Researcher: The binder covers a protruding loop and neighbouring strands on an immunoglobulin V-set domain-containing protein from Oryzias.

Target: MTHFHVSGIFNHWCFQAEKTCFVQTCFKIFKWTLTVNTNITVEKGSDVNIPCQFSYPEKHHTQDVKVYWKTDGTSVCSKTDNDKMAFVFHPNQTCVLPEYRGRTKLIGNETSGDCSLQIMNITMGGVIYVRIVAKGDQNSFKKQNVSISLKGENPSQT

Starting minibinder: LYTRADMQRDARELQRMQARIDAAKGSRERKRLEDEFADYYAAFMRSAFERRQRLKAAGLPPQ

How do they meet?

Modeller: The binder's two helices flank target Phe27 and Phe30, and the second continues past Thr33 and Thr35 to Pro51. All structures and outcomes here come from computation, not measurement. Each variant is compared with the reference, the best design so far.

Researcher: What do R4Q, I21M, F44L and R52L do?

Modeller: Predicted affinity is far lower. Binder Ile21 rests on target Phe30, Arg52 grazes target Gln53, and the others lack stable contacts. The variant has no reliable pose, so its new contacts are unknown.

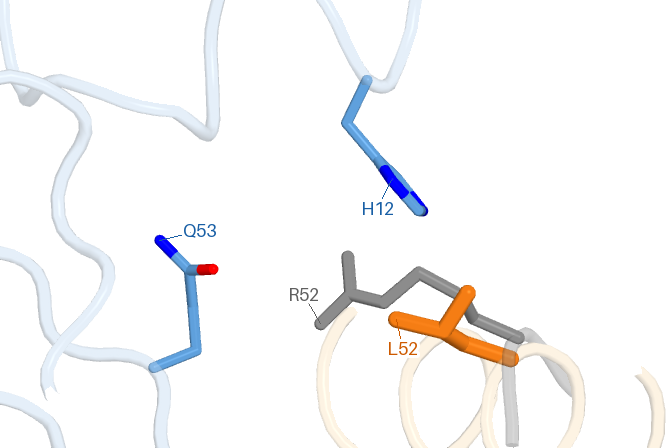
R52L near target His12 and Gln53, overlaid on the reference pose, with the old side chain gray, the new orange and target residues blue. The close-ups each come from a single predicted structure, whose polar contacts are dashed; the discussion ignores those that don't recur across predictions.

Researcher: And R4K, L14Y, Q18M and R52V?

Modeller: They are predicted to be very harmful, leaving the placement uncertain. Methionine cannot reproduce binder Gln18's hydrogen bond to the target's Lys28 backbone, and tyrosine might crowd target Phe27 where Leu14 fits.

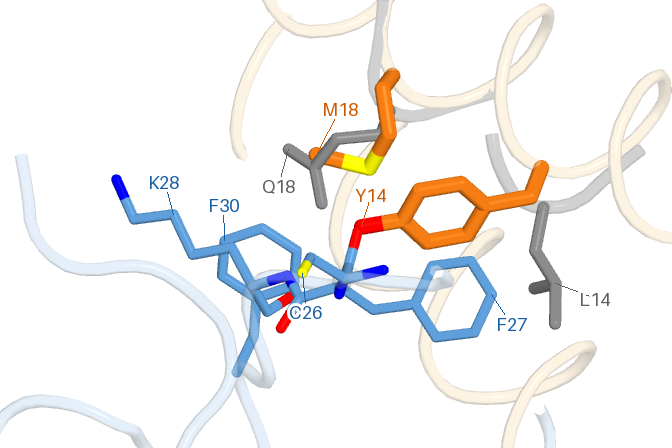
L14Y and Q18M on the reference pose, near target Phe27 and Lys28.

Researcher: What about M7E, A38S and Y41F?

Modeller: This set is computed to be strongly unfavorable, with no dependable pose. Binder Ala38 meets target Lys31, and Tyr41 lies against target Trp13, Ile29, Thr33 and Ser55. Both change by only a hydroxyl, and Met7 has no lasting contact, so the contacts don't explain it.

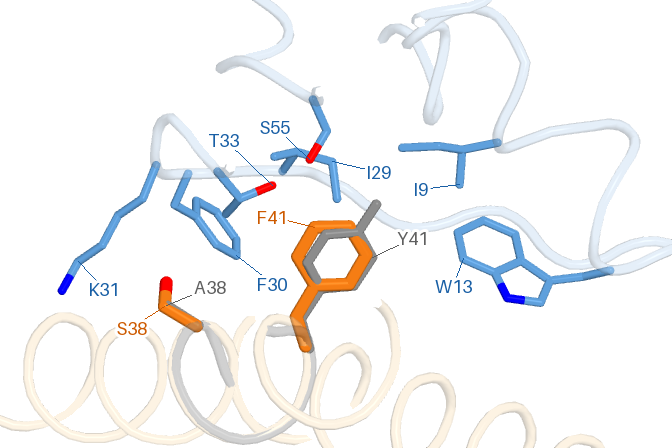
Y41F and A38S on the reference pose, near target Trp13, Ile29 and Lys31.

Researcher: Suppose Y41F comes with Q8L, L14G and Q63N?

Modeller: That is expected to be a much weaker binder, and its position is unresolved. Glycine removes the binder side chain covering target Phe27 and may loosen the first helix. Binder Gln8 and Gln63 hold no steady contacts.

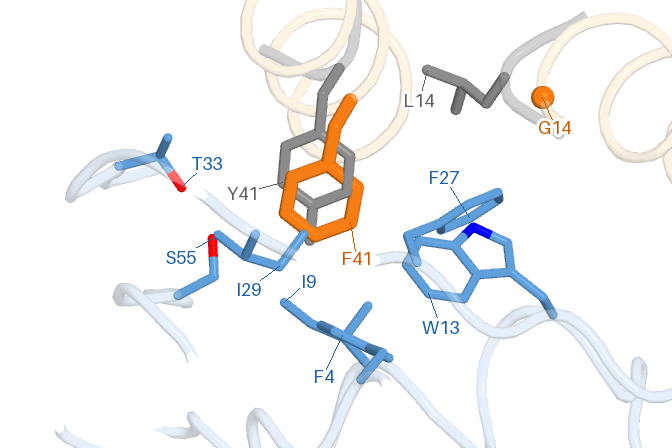
Y41F and L14G on the reference pose, near target Trp13 and Phe27.

Researcher: How do F37L, F44I and F49V fare?

Modeller: They are predicted to be severely damaging. Binder Phe37 nestles against target Phe27 and Phe30, while Phe49 covers target Thr35, Val36 and Pro51. Smaller side chains may leave gaps, though no trustworthy pose shows this.

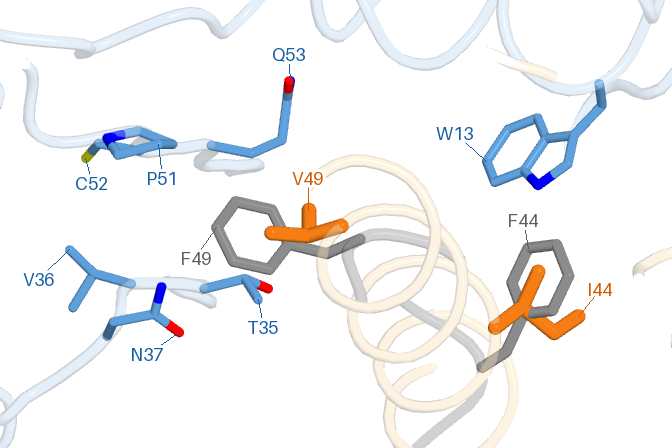
F49V and F44I on the reference pose, near target Thr35, Val36 and Pro51.

Researcher: Take L14F, Q15L, Y41H and Q53I.

Modeller: Predicted affinity is much lower, with no clear docking. Binder Leu14 and Gln15 share target Phe27, and binder Gln53 touches target Pro51. Histidine at 41, smaller and more polar than tyrosine, may suit target Trp13 and Ile29 poorly.

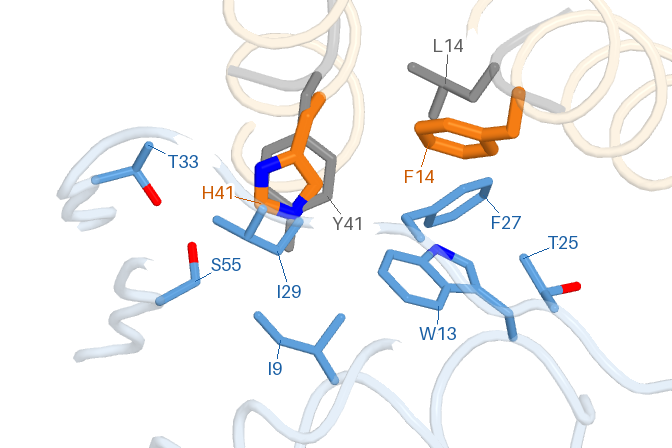
Y41H and L14F on the reference pose, near target Ile29 and Phe27.

Researcher: What of R4N, Q8S, A11Y and Q15S?

Modeller: The combination is computed to be highly unfavorable, and the pose is doubtful. Binder Ala11 just brushes target Thr25 and Phe27, so tyrosine may not fit, while serine shortens Gln15's reach toward Phe27.

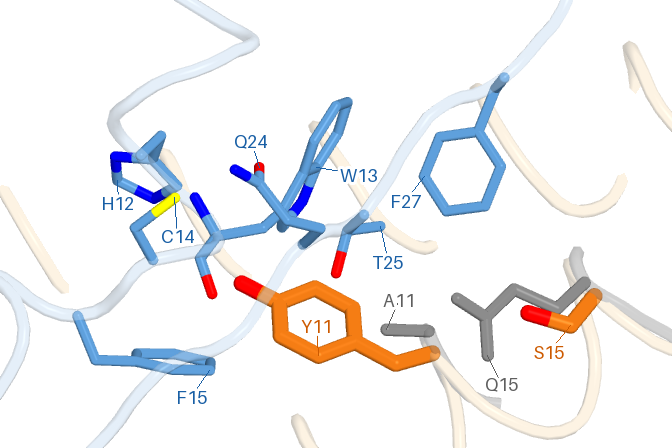
A11Y and Q15S on the reference pose, near target Thr25 and Phe27.

Researcher: And Q18R, E34M, A38R and Y41Q?

Modeller: These are predicted to be very damaging, without a settled pose. The binder loses its ring at 41, and arginine at 38 could repel target Lys31. The side chains contacting target Lys28 and Phe30 change too, so blame is unclear.

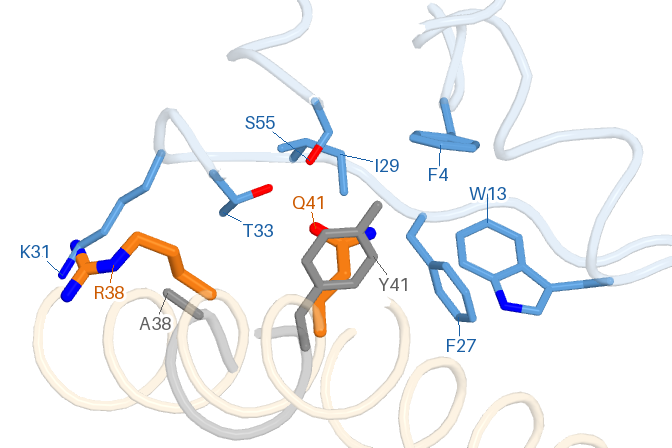
Y41Q and A38R on the reference pose, near target Ile29 and Lys31.

Researcher: How about I21K, Y41H, F49L and Q53I?

Modeller: A far weaker binder is expected, with no credible placement. Lysine brings charge to where binder Ile21 meets target Phe30, and smaller residues at 41 and 49 probably cover the strands less well.

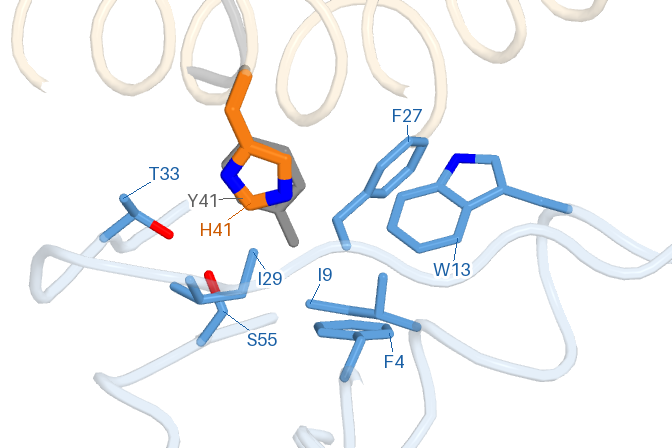
Y41H on the reference pose, near target Trp13, Ile29 and Thr33.

Researcher: What happens with M7E, I21K, D35P and F37R?

Modeller: They are predicted to be extremely harmful, and the fit is undefined. Proline removes binder Asp35's salt bridge to target Lys31 and may kink the second helix. Positive charges also replace the hydrophobic groups around target Phe30.

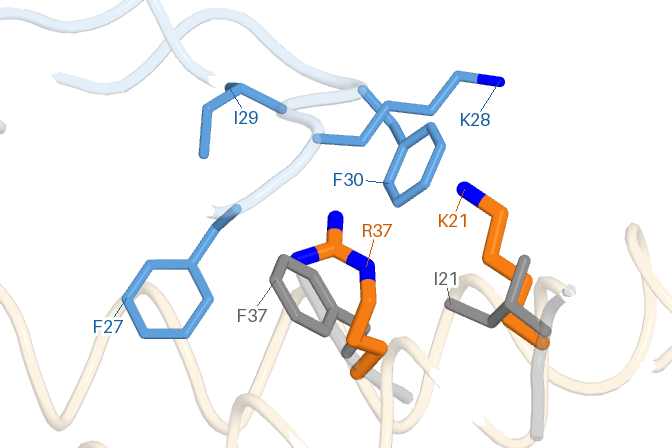
F37R and I21K on the reference pose, near target Phe27 and Phe30.

Researcher: And Q18I, E34I and R52Q?

Modeller: Here predicted affinity is far lower, and no pose is convincing. Isoleucine's side chain cannot hydrogen-bond to the target's Lys28 backbone, and it may lie against target Phe30 differently from binder Glu34.

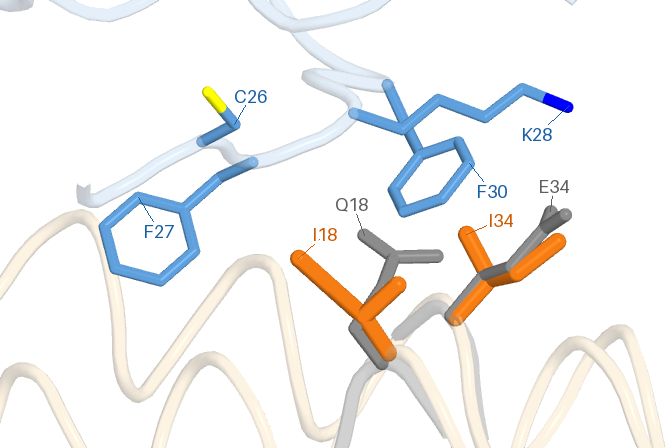
E34I and Q18I on the reference pose, near target Lys28 and Phe30.

Researcher: What do L14G, E34W, F44Y and F49M give?

Modeller: A result computed to be very unfavorable, with uncertain contacts. The binder loses leucine beside target Phe27 and a flat ring over Pro51, and gains bulk near Phe30. Any of these could matter.

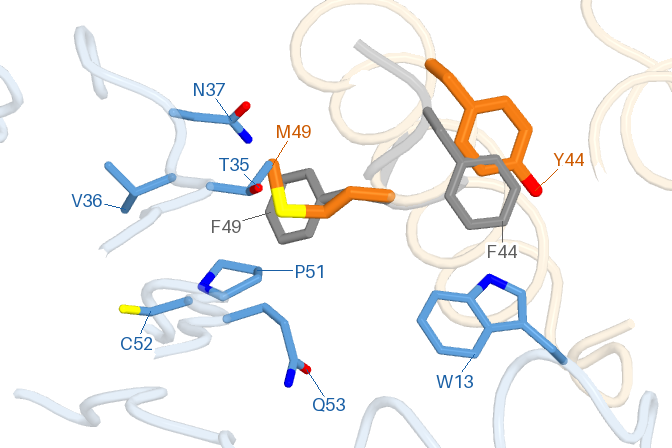
F49M and F44Y on the reference pose, near target Val36 and Pro51.

Researcher: What about Q18N, A38S and M45T?

Modeller: They are predicted to be helpful, and this variant becomes the reference. Binder Asn18 keeps the hydrogen bond to the target's Lys28 backbone and now also rests against that residue. Ser38 still meets target Lys31. Where Met45 only skimmed the second-helix interface, Thr45 hydrogen-bonds to target Thr35. The pose shifts, bringing binder Phe37 onto target Lys28 and Ile29. Shorter polar side chains may allow a closer fit, but no substitution is isolated.

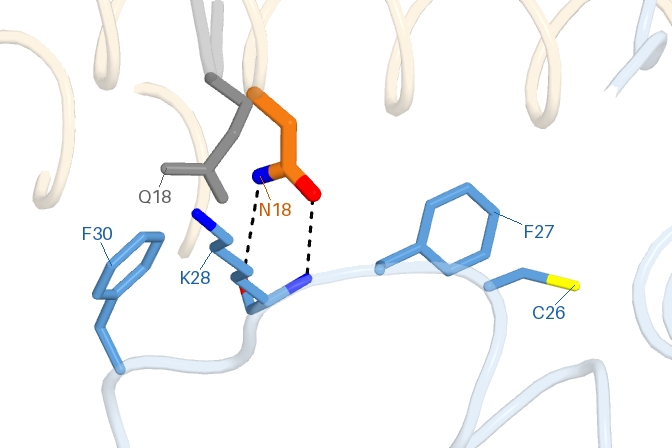
Q18N near target Phe27, Lys28 and Phe30.

Researcher: From there, M7E, A23Q, S38Q and A58S?

Modeller: These are predicted to be strongly damaging. The binder adopts a different pose, with Gln38 meeting target Trp32 and Phe141 and hydrogen-bonding to Asn139. The other substitutions make no stable contacts. Glutamine may be too long for serine's place beside target Lys31.

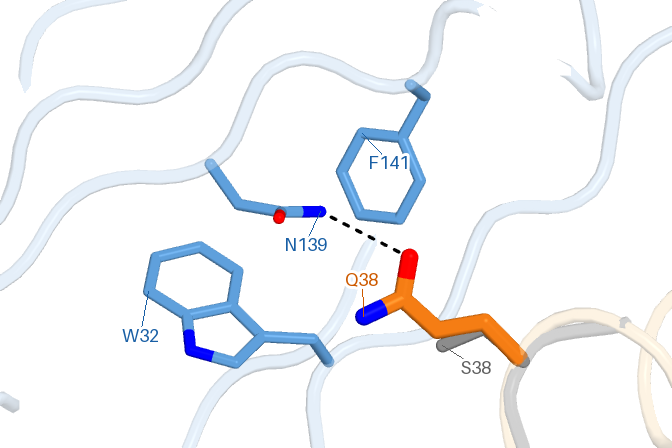
S38Q near target Trp32, Asn139 and Phe141, with the old binder overlaid on the new pose.

Researcher: And L1Q, A24S, E36D and Q63N?

Modeller: This variant is expected to be a stronger binder and takes over as the reference. These binder positions lie in loops, apart from 36 in the second helix, and none steadily touches the target before or after. The pose shifts and binder Phe37 leaves target Lys28, so contacts don't account for the gain.

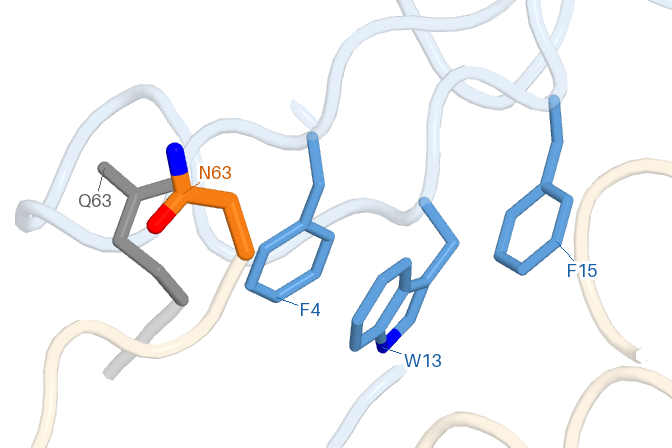
Q63N with target Phe4, Trp13 and Phe15.

Researcher: How do M7E, Y41F, T45M and P62V compare?

Modeller: They are predicted to be tolerated, with about the same affinity, so the reference stays. The binder loses hydrogen bonds from Tyr41 to target Ser55 and from Thr45 to target Thr35. In a shifted pose, Phe41 trades target Phe27 for Trp13, Met45 lies against target Trp13 and Gln53, and Glu7 grazes target Phe15. Packing may compensate for the lost bonds.

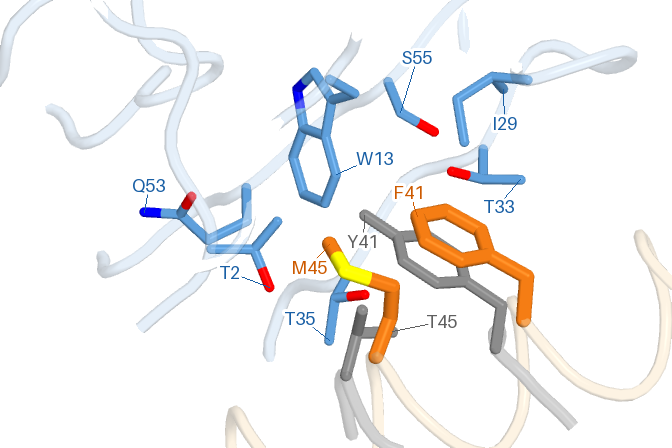
Y41F and T45M near target Trp13, Thr35 and Ser55.

Researcher: And A11D, F37V, R46Q and A48M?

Modeller: Predicted affinity is lower, so the reference stands. Binder Asp11 gains hydrogen bonds along target Val23 to Thr25, but the pose shifts, and Gln15 and Asn18 lose their hold on target Phe27 and the Lys28 backbone. Val37 no longer reaches target Ile29, and Gln46 lacks arginine's hydrogen bonds to target Val36 and Asn37. The losses seem to outweigh the gains.

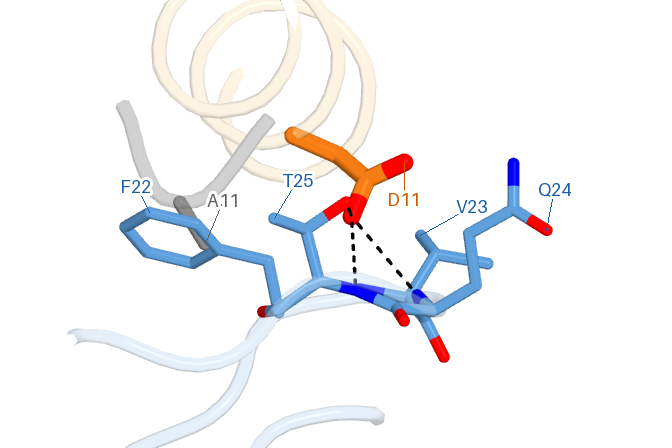
A11D near target Val23, Gln24 and Thr25, with the old binder overlaid on the new pose.

Researcher: Which design is best overall?

Modeller: The one carrying Q18N, A38S and M45T plus L1Q, A24S, E36D and Q63N. Its predicted affinity is far higher than the start's, and its modelled interface is confident.

Final design: QYTRADMQRDARELQRMNARIDASKGSRERKRLEDDFSDYYAAFTRSAFERRQRLKAAGLPPN

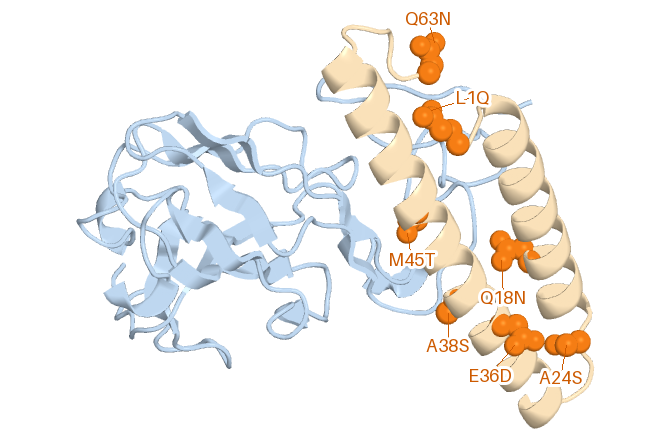
The final complex, target pale blue and binder pale orange, with side chains that differ from the start as orange spheres.

Researcher: What does this target want from a binder?

Modeller: The predictions favor hydrophobic Leu14, Ile21 and Phe37 around target Phe27 and Phe30, tyrosine or phenylalanine at 41 over target Ile29 and Thr33, and Phe49 over target Val36 and Pro51. Polar support comes from binder Asn18 at the target's Lys28 backbone, Asp22 and Asp35 pairing with target Lys28 and Lys31, Thr45 at target Thr35, and Arg46 at target Val36 and Asn37, though Thr45's bond appears replaceable by packing.

They disfavor long side chains at binder position 38, glycine or proline in the contacting helices, and shrinking or charging the hydrophobic contacts. Because substitutions always came in groups, these preferences remain inferences.